# A nanobody against the flagellar assembly factor FliW

A tyrosine sits in a loop near the C-terminus of FliW from Proteinivorax, flanked by a leucine and a lysine. It belongs to the largely loop-built site that this nanobody is modelled against. All structures and binding changes here are computed predictions, not measurements.

Target sequence: MEAAQKIREQTIINFPKGLLGFEHLKEYIILEEPGSEGIFYWLQSCQESTVEFLVTRPQLFVNYKVNVELEQLEDIGVTKPDQVETLSIVNLPQDITKATVNLRAPVIINHQTLQGKQLVLNDEKLSIKYPLYKKELK

Starting nanobody: QVQLQESGGGLVQAGGSLRLSCAASGSLQPKSFVGWYRQAPGKQRELVAVIFARATSYADSVKGRFTISRDNAKNTVYLQMDSLRPEDTAVYYCNAVNYDDDDDDYWGQGTQVTVSS

Here is the predicted structure of the unmutated complex.
């Protein structure tokens, strides 16, 4: 089960408490970013389609090791770790060399119940704006 | 390891067009930033355009005239240069940033673009 698990496209995920800053929006459709081969997805609100979030699996870019207790995930129906998909929101400004990923506030999805939540982790070493473009000007 | 090879440079009259290609050995992963830089004689190398997934950004001096695009099936990134001006004369370099190796900032050898009056 270690092969790259693609999230099933056009799946509707229910976020009972919404996402940070958009708590009133509860339902999101998952759309693969075209040509990304399962690396990038959009979470697009079913209620307000102009609200969408680019997400990725953070372990594709960093050595991402976080501890989340199963008790924190009971409200989205998690009983086993293999039900969980962990995603991080990507911020793409107009100058995309300044793209960042939020490692401190992952989006957790239970792919069996199709429910999700966003957690804010207590580890202050996890960046909210981790740069994706690591090149320094020489 | 990724090796990059630019092509499509040459001599063109002002107002003309060229399409540069950057072919990669191995796969250009969608998570890689791929960009075009240019260096005119006596000037610093400057970023011209960059693509990351389907997002693009451009230097102000080329917006509306240049278009970067990606063909994953051909493992190639393009720079379409329209409405060329003499100040676009430079050596153009392709660059890729690979996250799988922290010191891997891959550059091609460059292709000369010369725009005559």
């Amino acid at each position: 089960m270690e092969a790259a698990q693609k999230i099933r496209e056009q799946t509707i995920i229910n976020f009972p408490k919404g996402l940070l800053g958009f708590e009133h929006l509860k339902e999101y459709i998952i759309l693969e970013e075209p040509g990304s081969e399962g690396i990038f997805y959009w979470l697009q609100s079913c209620q307000e389609s102009t609200v969408e979030f680019l997400v990725t699996r953070p372990q594709l870019f960093v050595n991402y090791k976080v501890n989340v207790e199963l008790e924190q995930l009971e409200d989205i129906g998690v009983t086993k770790p293999d039900q969980v998909e962990t995603l991080s929101i990507v911020n793409l400004p107009q100058d995309i060399t300044k793209a960042t990923v939020n490692l401190r506030a992952p989006v957790i999805i239970n792919h069996q119940t199709l429910q999700g939540k966003q957690l804010v982790l207590n580890d202050e070493k996890l960046s909210i704006k981790y740069p994706l473009y690591k090149k320094e000007l020489k | 390891q990724v090796q990059l090879q630019e092509s499509g440079g040459g001599l063109v009259q002002a107002g003309g067009s060229l399409r540069l290609s950057c072919a990669a050995s191995g796969s250009l992963q969608p998570k890689s930033f791929v960009g075009w830089y240019r260096q005119a004689p006596g000037k610093q190398r400057e970023l011209v355009a960059v693509i990351f997934a389907r997002a693009t950004s451009y230097a102000d001096s080329v917006k509306g005239r240049f278009t970067i695009s990606r063909d994953n099936a051909k493992n190639t990134v393009y720079l379409q240069m329209d409405s060329l001006r003499p100040e676009d004369t430079a050596v153009y370099y392709c660059n890729a940033v690979n996250y799988d190796d922290d010191d891997d900032d891959y550059w091609g050898q460059g292709t000369q673009v010369t725009v005559s009056s």

Numbering runs sequentially along each chain, not by an antibody scheme. Changed residues always belong to the nanobody, and their contact partners to FliW. Each variant is compared with the parent sequence, the best design so far.

## CDR1 and CDR2 against the target's loops

What happens when Pro30 changes to Asn and Arg54 to Glu? Pro30, in CDR1, rests on the target's Ser36 and Ile39, and Arg54, in CDR2, on its Glu33. Predicted binding is essentially unchanged, and the parent stays. Asn30 finds no lasting partner, while Glu54 lies against Gly35. New contacts elsewhere may offset those lost.

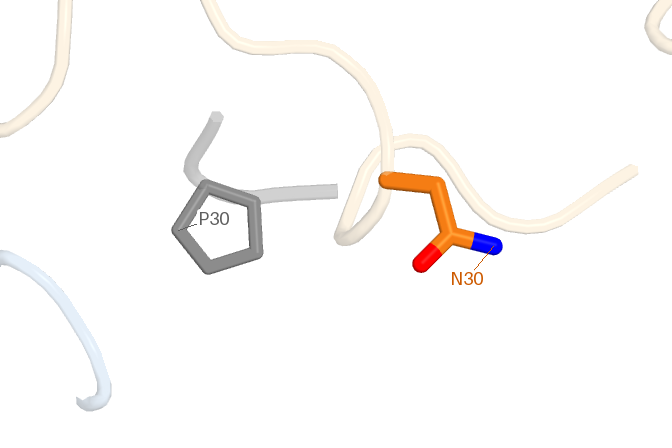
Pro30 to Asn, with no target residue near enough to draw; close-ups show old side chains gray, new ones orange and target residues blue. Throughout, dashed lines are the polar contacts of just the one model drawn; the description keeps to bonds found in a majority of the models.

How does Phe52 to Thr fare alongside Asp102 to Gly? Phe52, in CDR2, meets FliW's hydrophobic Phe40, Leu92, Ile96 and Leu132; Asp102, in CDR3, has no regular partner. The result is a large predicted loss. No reliable complex emerges, plausibly because threonine is too small and polar to replace the ring.

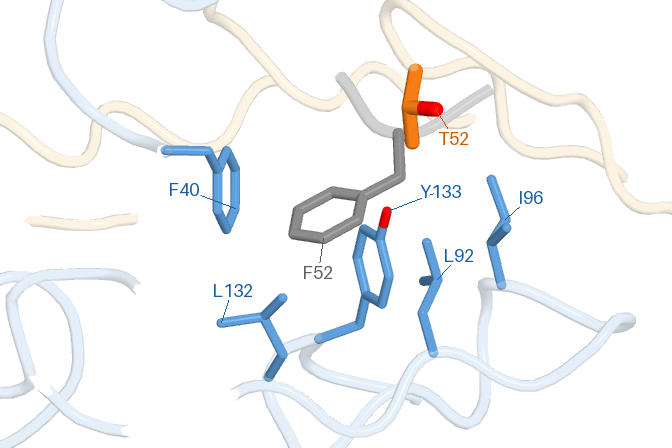
Phe52 to Thr beside the target's Phe40, Leu92, Ile96 and Leu132.

What about Phe33 to Tyr, Val50 to Pro and Asp105 to Ile? Phe33, in CDR1, lies against the target's Ile96, Ala99, Leu132 and Tyr133. Val50 also touches Ile96, and Asp105 grazes Lys135. This variant underperforms badly in silico, and its placement is uncertain. Proline may disrupt the strand leading into CDR2, though its effect is not isolated.

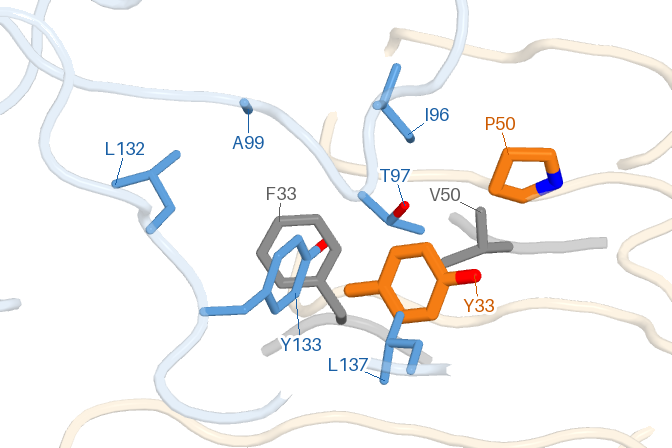
Phe33 to Tyr and Val50 to Pro near the target's Ile96, Leu132 and Tyr133.

What follows from Thr56 to Val and Ser57 to Pro in CDR2? Thr56 skims FliW's Gln94 and Ile96, while Ser57 touches Ile96 and hydrogen-bonds to its backbone. A large predicted loss follows, with no dependable pose. Proline cannot donate a hydrogen bond and constrains the backbone, making it the likelier cause.

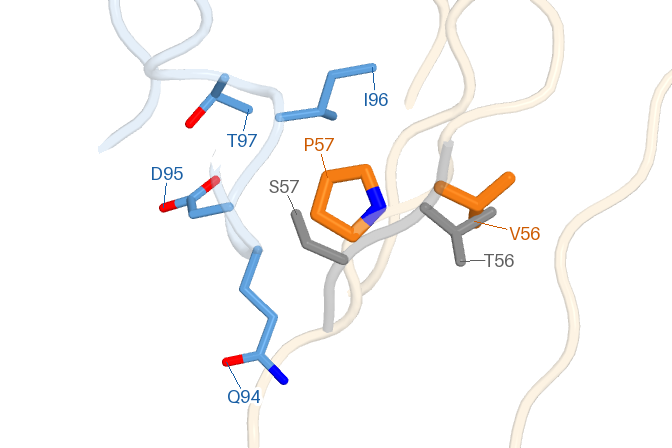
Thr56 to Val and Ser57 to Pro beside the target's Gln94 and Ile96.

Suppose Phe33 changes to Val and Ala55 to Glu: what then? Both original residues touch the target's Ile96, with Phe33 also reaching Ala99, Leu132 and Tyr133. The pair underperforms in silico. Val33 keeps only Tyr133, and Glu55 sets a charge against Ile96. Either could weaken the hydrophobic fit.

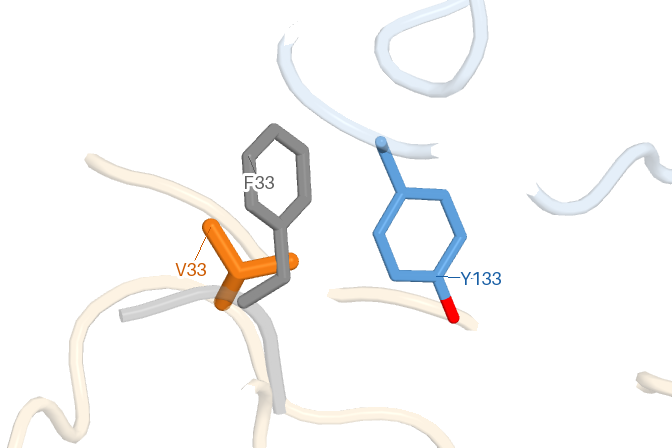
Phe33 to Val beside the target's Tyr133.

## Across the three CDRs

How do Pro30 to Asn, Ser32 to Asn and Tyr99 to Val combine? Pro30 touches FliW's Ser36 and Ile39, and Ser32 has no steady partner. Tyr99, in CDR3, touches Phe61 and Leu132 and hydrogen-bonds to the backbone of Leu132 and Tyr133. They bring a predicted gain and become the parent sequence. Asn30 hydrogen-bonds to Gly35 and Glu37, Val99 nestles against Phe40 and Leu132, and Asn32 stays free. Asn30 made no such bonds earlier, so its role seems to depend on the accompanying changes.

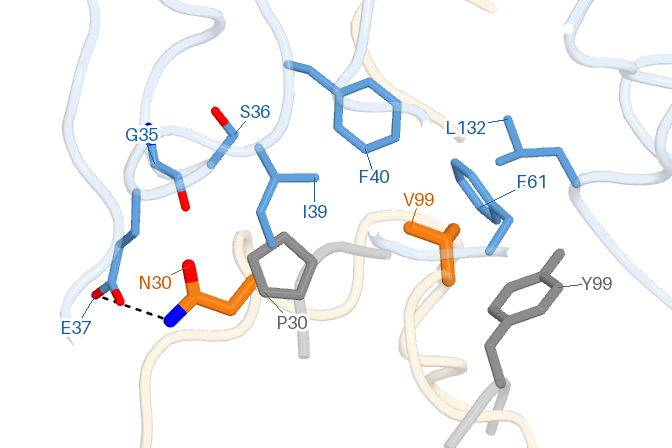
Pro30 to Asn and Tyr99 to Val near the target's Gly35, Glu37, Phe40 and Leu132.

What comes of Asn32 to Thr with Ile51 to Trp? Asn32 has no lasting contact, and Ile51, in CDR2, only brushes the target's Ile96. The predicted loss is large. Their own contacts stay the same and do not explain it. Ile51 usually points into a nanobody's core, where tryptophan may be too bulky.

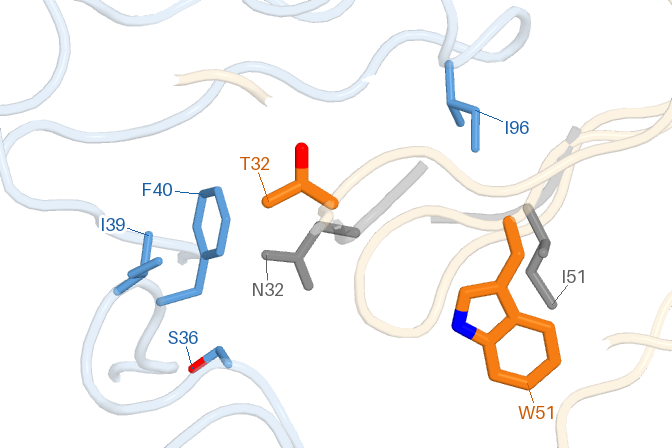
Asn32 to Thr and Ile51 to Trp near the target's Ile39, Phe40 and Ile96.

What is the effect of Phe33 to Arg, Arg54 to Tyr and Thr56 to Val? Phe33 contacts FliW's Ile96, Leu132 and Tyr133, and Thr56 skims Gln94 and Ile96. In this parent, Arg54 lies on Trp42 and forms a salt bridge with Glu52. The variant falls far behind in silico and yields no trustworthy pose. Putting a charge among hydrophobic residues and removing the salt bridge could both contribute.

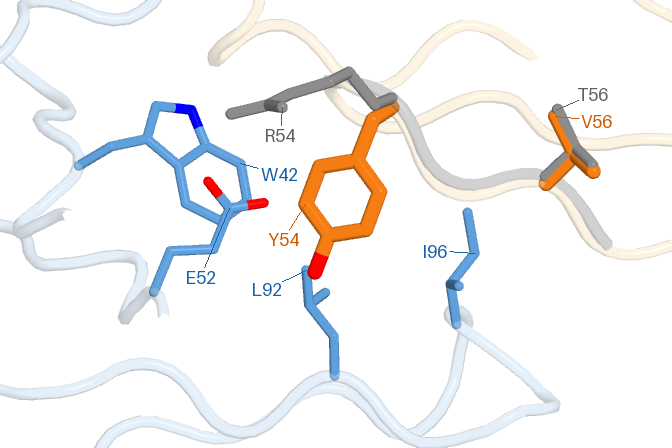
Arg54 to Tyr and Thr56 to Val, laid onto the parent's pose near the target's Trp42, Glu52 and Ile96.

How does CDR2 respond to Phe52 to Tyr, Arg54 to Trp and Tyr58 to Leu? Phe52 touches the target's Phe40, Leu54, Leu92 and Leu132, Arg54 engages Trp42 and Glu52, and Tyr58 has no steady partner. Together they give a large predicted loss. The nanobody shifts, and Trp54 takes Leu54 and Leu92 while Tyr52 keeps only Phe40 and Leu132. The two rings may compete for one surface.

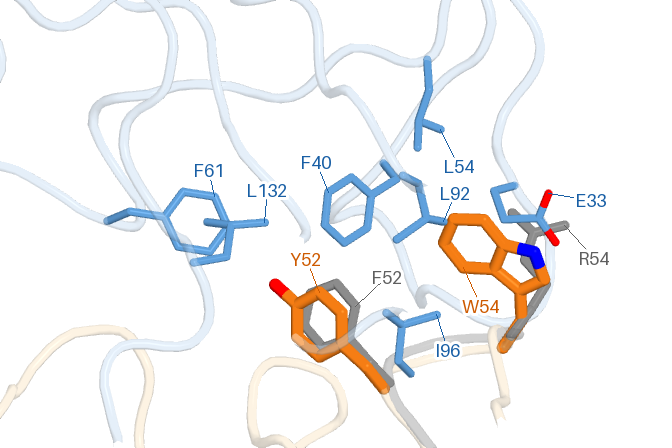
Phe52 to Tyr and Arg54 to Trp by the target's Phe40, Leu54, Leu92 and Leu132.

Where do Gln29 to Gly, Val97 to Gln and Asp102 to Pro lead? Gln29, in CDR1, touches FliW's Gly35. In CDR3, Val97 touches Tyr133 and Asp102 now pairs with Lys134. This variant outperforms the parent in silico and replaces it. Gln97 reaches both Tyr133 and Lys134, Pro102 rests on Lys134 without the salt bridge, and Gly29 makes only glancing contacts. Glutamine's reach or a stiffer CDR3 may help, but neither is tested alone.

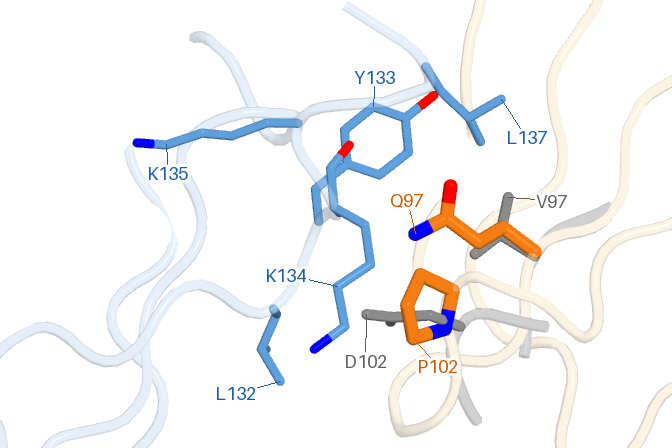
Val97 to Gln and Asp102 to Pro beside the target's Tyr133, Lys134 and Lys135.

What do Leu28 to Thr and Asp100 to Leu do? Leu28, in CDR1, grazes the target's Gly35, and Asp100, in CDR3, lies against Leu60. There is a predicted gain, and both changes carry forward. Leu100 touches Ile39, Leu60 and Phe61, while Thr28 makes no steady contact. Replacing a carboxylate with a hydrocarbon on this greasy patch is the likely reason.

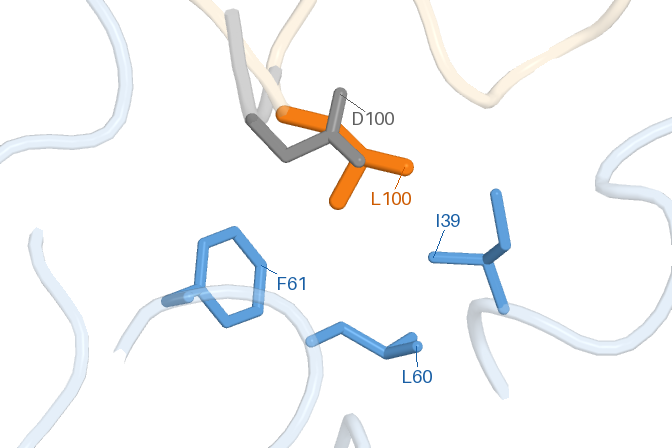
Asp100 to Leu with the target's Ile39, Leu60 and Phe61.

## The hydrophobic patches and their polar rim

How does the interface take Phe33 to Tyr, Phe52 to Met and Asp103 to Pro? Phe33 touches FliW's Ile96, Leu132 and Tyr133; Phe52 touches Phe40, Leu54, Leu92 and Leu132; Asp103 is unpartnered. The combination shows a predicted loss. Tyr33 adds a hydrogen bond to Ile96's backbone and Pro103 meets Lys134, but Met52 misses Leu92. Flexible methionine may fill the space less well than a ring.

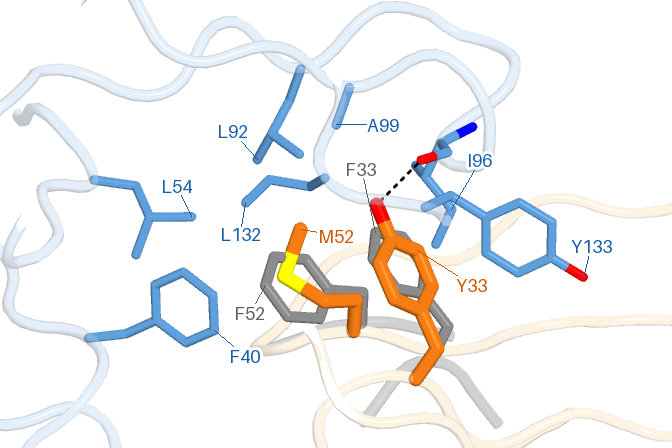
Phe33 to Tyr and Phe52 to Met among the target's Phe40, Leu92, Ile96 and Tyr133.

What if Asn30 changes to His, Lys31 to Glu and Asp103 to Gly? Asn30 hydrogen-bonds to the target's Glu33, Pro34 and Gly35. Lys31 pairs with Glu37 and touches Ile39, while Asp103 is free. In silico it is about level with the parent, which is kept. His30 touches only Ile39, and Glu31 and Gly103 hold nothing steadily. The lost polar bonds apparently add little, perhaps because water competes for them.

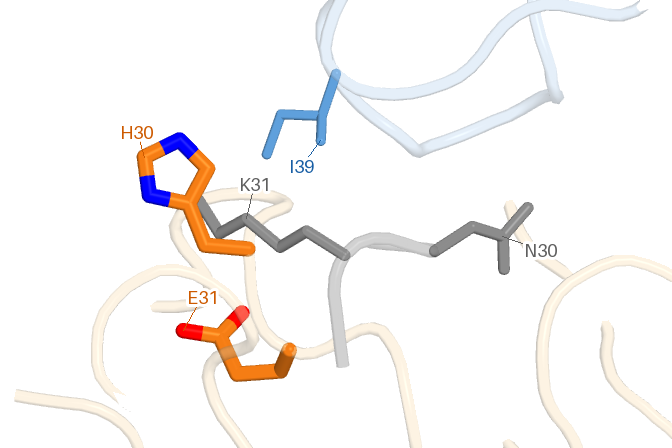
Asn30 to His and Lys31 to Glu near the target's Ile39.

How do Ser57 to Tyr, Leu100 to Lys and Asp105 to Phe fare? Ser57 hydrogen-bonds to the backbone of FliW's Gln94 and Ile96, Leu100 covers Ile39, Leu60 and Phe61, and Asp105 pairs with Lys135. They underperform in silico. Tyr57 lies along Gln94 to Ile96 without those bonds, Lys100 keeps only Ile39, and Phe105 has no partner. Each surrenders an interaction, so all may contribute.

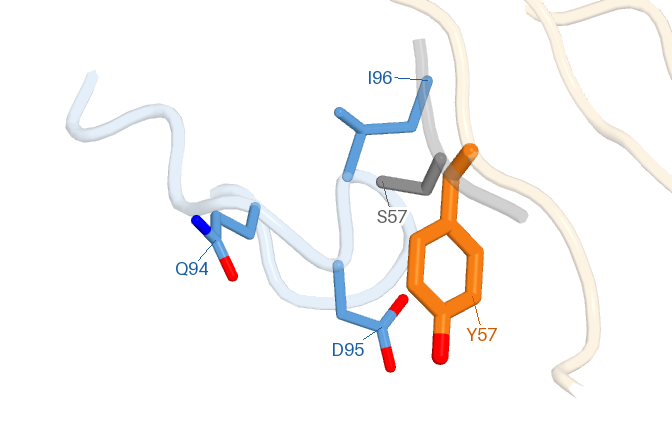
Ser57 to Tyr alongside the target's Gln94, Asp95 and Ile96.

What results from Ser27 to Pro, Phe33 to Asp and Ser57 to Gly? Ser27 brushes the target's Glu37, Phe33 sits on Ile96, Leu132 and Tyr133, and Ser57 bonds to the backbone of Gln94 and Ile96. A large predicted loss results. Asp33 pairs with Lys135, Gly57 makes only faint contacts, and Pro27 none that last. The salt bridge probably cannot repay the lost ring packing.

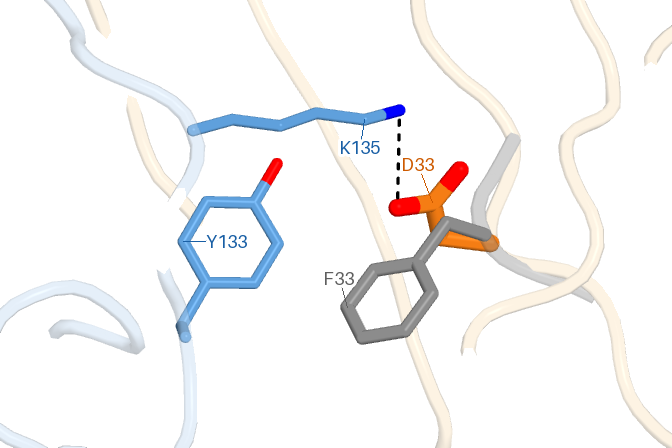
Phe33 to Asp near the target's Tyr133 and Lys135.

What happens with Thr28 to Ile, Gly29 to Asp and Phe33 to Trp in CDR1? Thr28 is free, Gly29 skims FliW's Gly35, and Phe33 contacts Ile96, Leu132 and Tyr133. The parent outperforms this variant in silico and is retained. Ile28 stays free, and Trp33 adds Ala99 and a hydrogen bond to Leu132's backbone. However, Asp29 sits near the like-charged Glu37, and the nanobody's Phe52 loses Leu54. Repulsion or crowding may outweigh the additions.

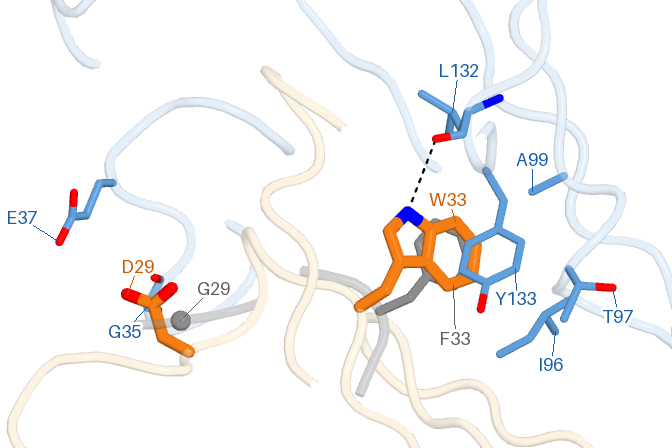
Gly29 to Asp and Phe33 to Trp near the target's Glu37, Ile96, Leu132 and Tyr133.

## The whole interface

The best design carries Leu28 to Thr, Gln29 to Gly, Pro30 to Asn, Ser32 to Asn, Val97 to Gln, Tyr99 to Val, Asp100 to Leu and Asp102 to Pro. It far outperforms the start in silico, with a confidently modelled interface.

Final nanobody: QVQLQESGGGLVQAGGSLRLSCAASGSTGNKNFVGWYRQAPGKQRELVAVIFARATSYADSVKGRFTISRDNAKNTVYLQMDSLRPEDTAVYYCNAQNVLDPDDDYWGQGTQVTVSS

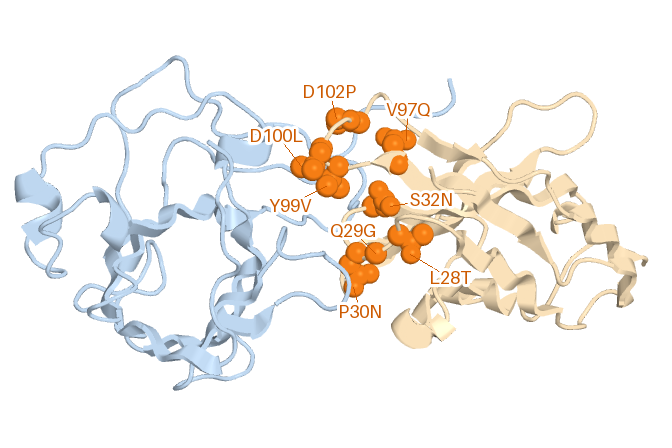
The final complex, with FliW pale blue, the nanobody pale orange and side chains that differ from the start as orange spheres.

The predictions favor phenylalanine at nanobody positions 33 and 52, covering FliW's Phe40, Leu92, Ile96, Leu132 and Tyr133. Every variant replacing either fares worse, although always with other changes present. They also favor Val99 against the target's Phe40, and Leu100, rather than a charged residue, against its Ile39, Leu60 and Phe61.

Around that center, the preferred design keeps Ser57 bonded to the backbone of FliW's Gln94 and Ile96, and Arg54 paired with its Glu52. Gln97, Pro102 and Asp105 line the target's Tyr133 to Lys135 stretch, while positions 30 and 31 appear more forgiving. The predictions argue against charge on the hydrophobic patches, proline at nanobody positions 50 or 57, and large rings at 51 or 54.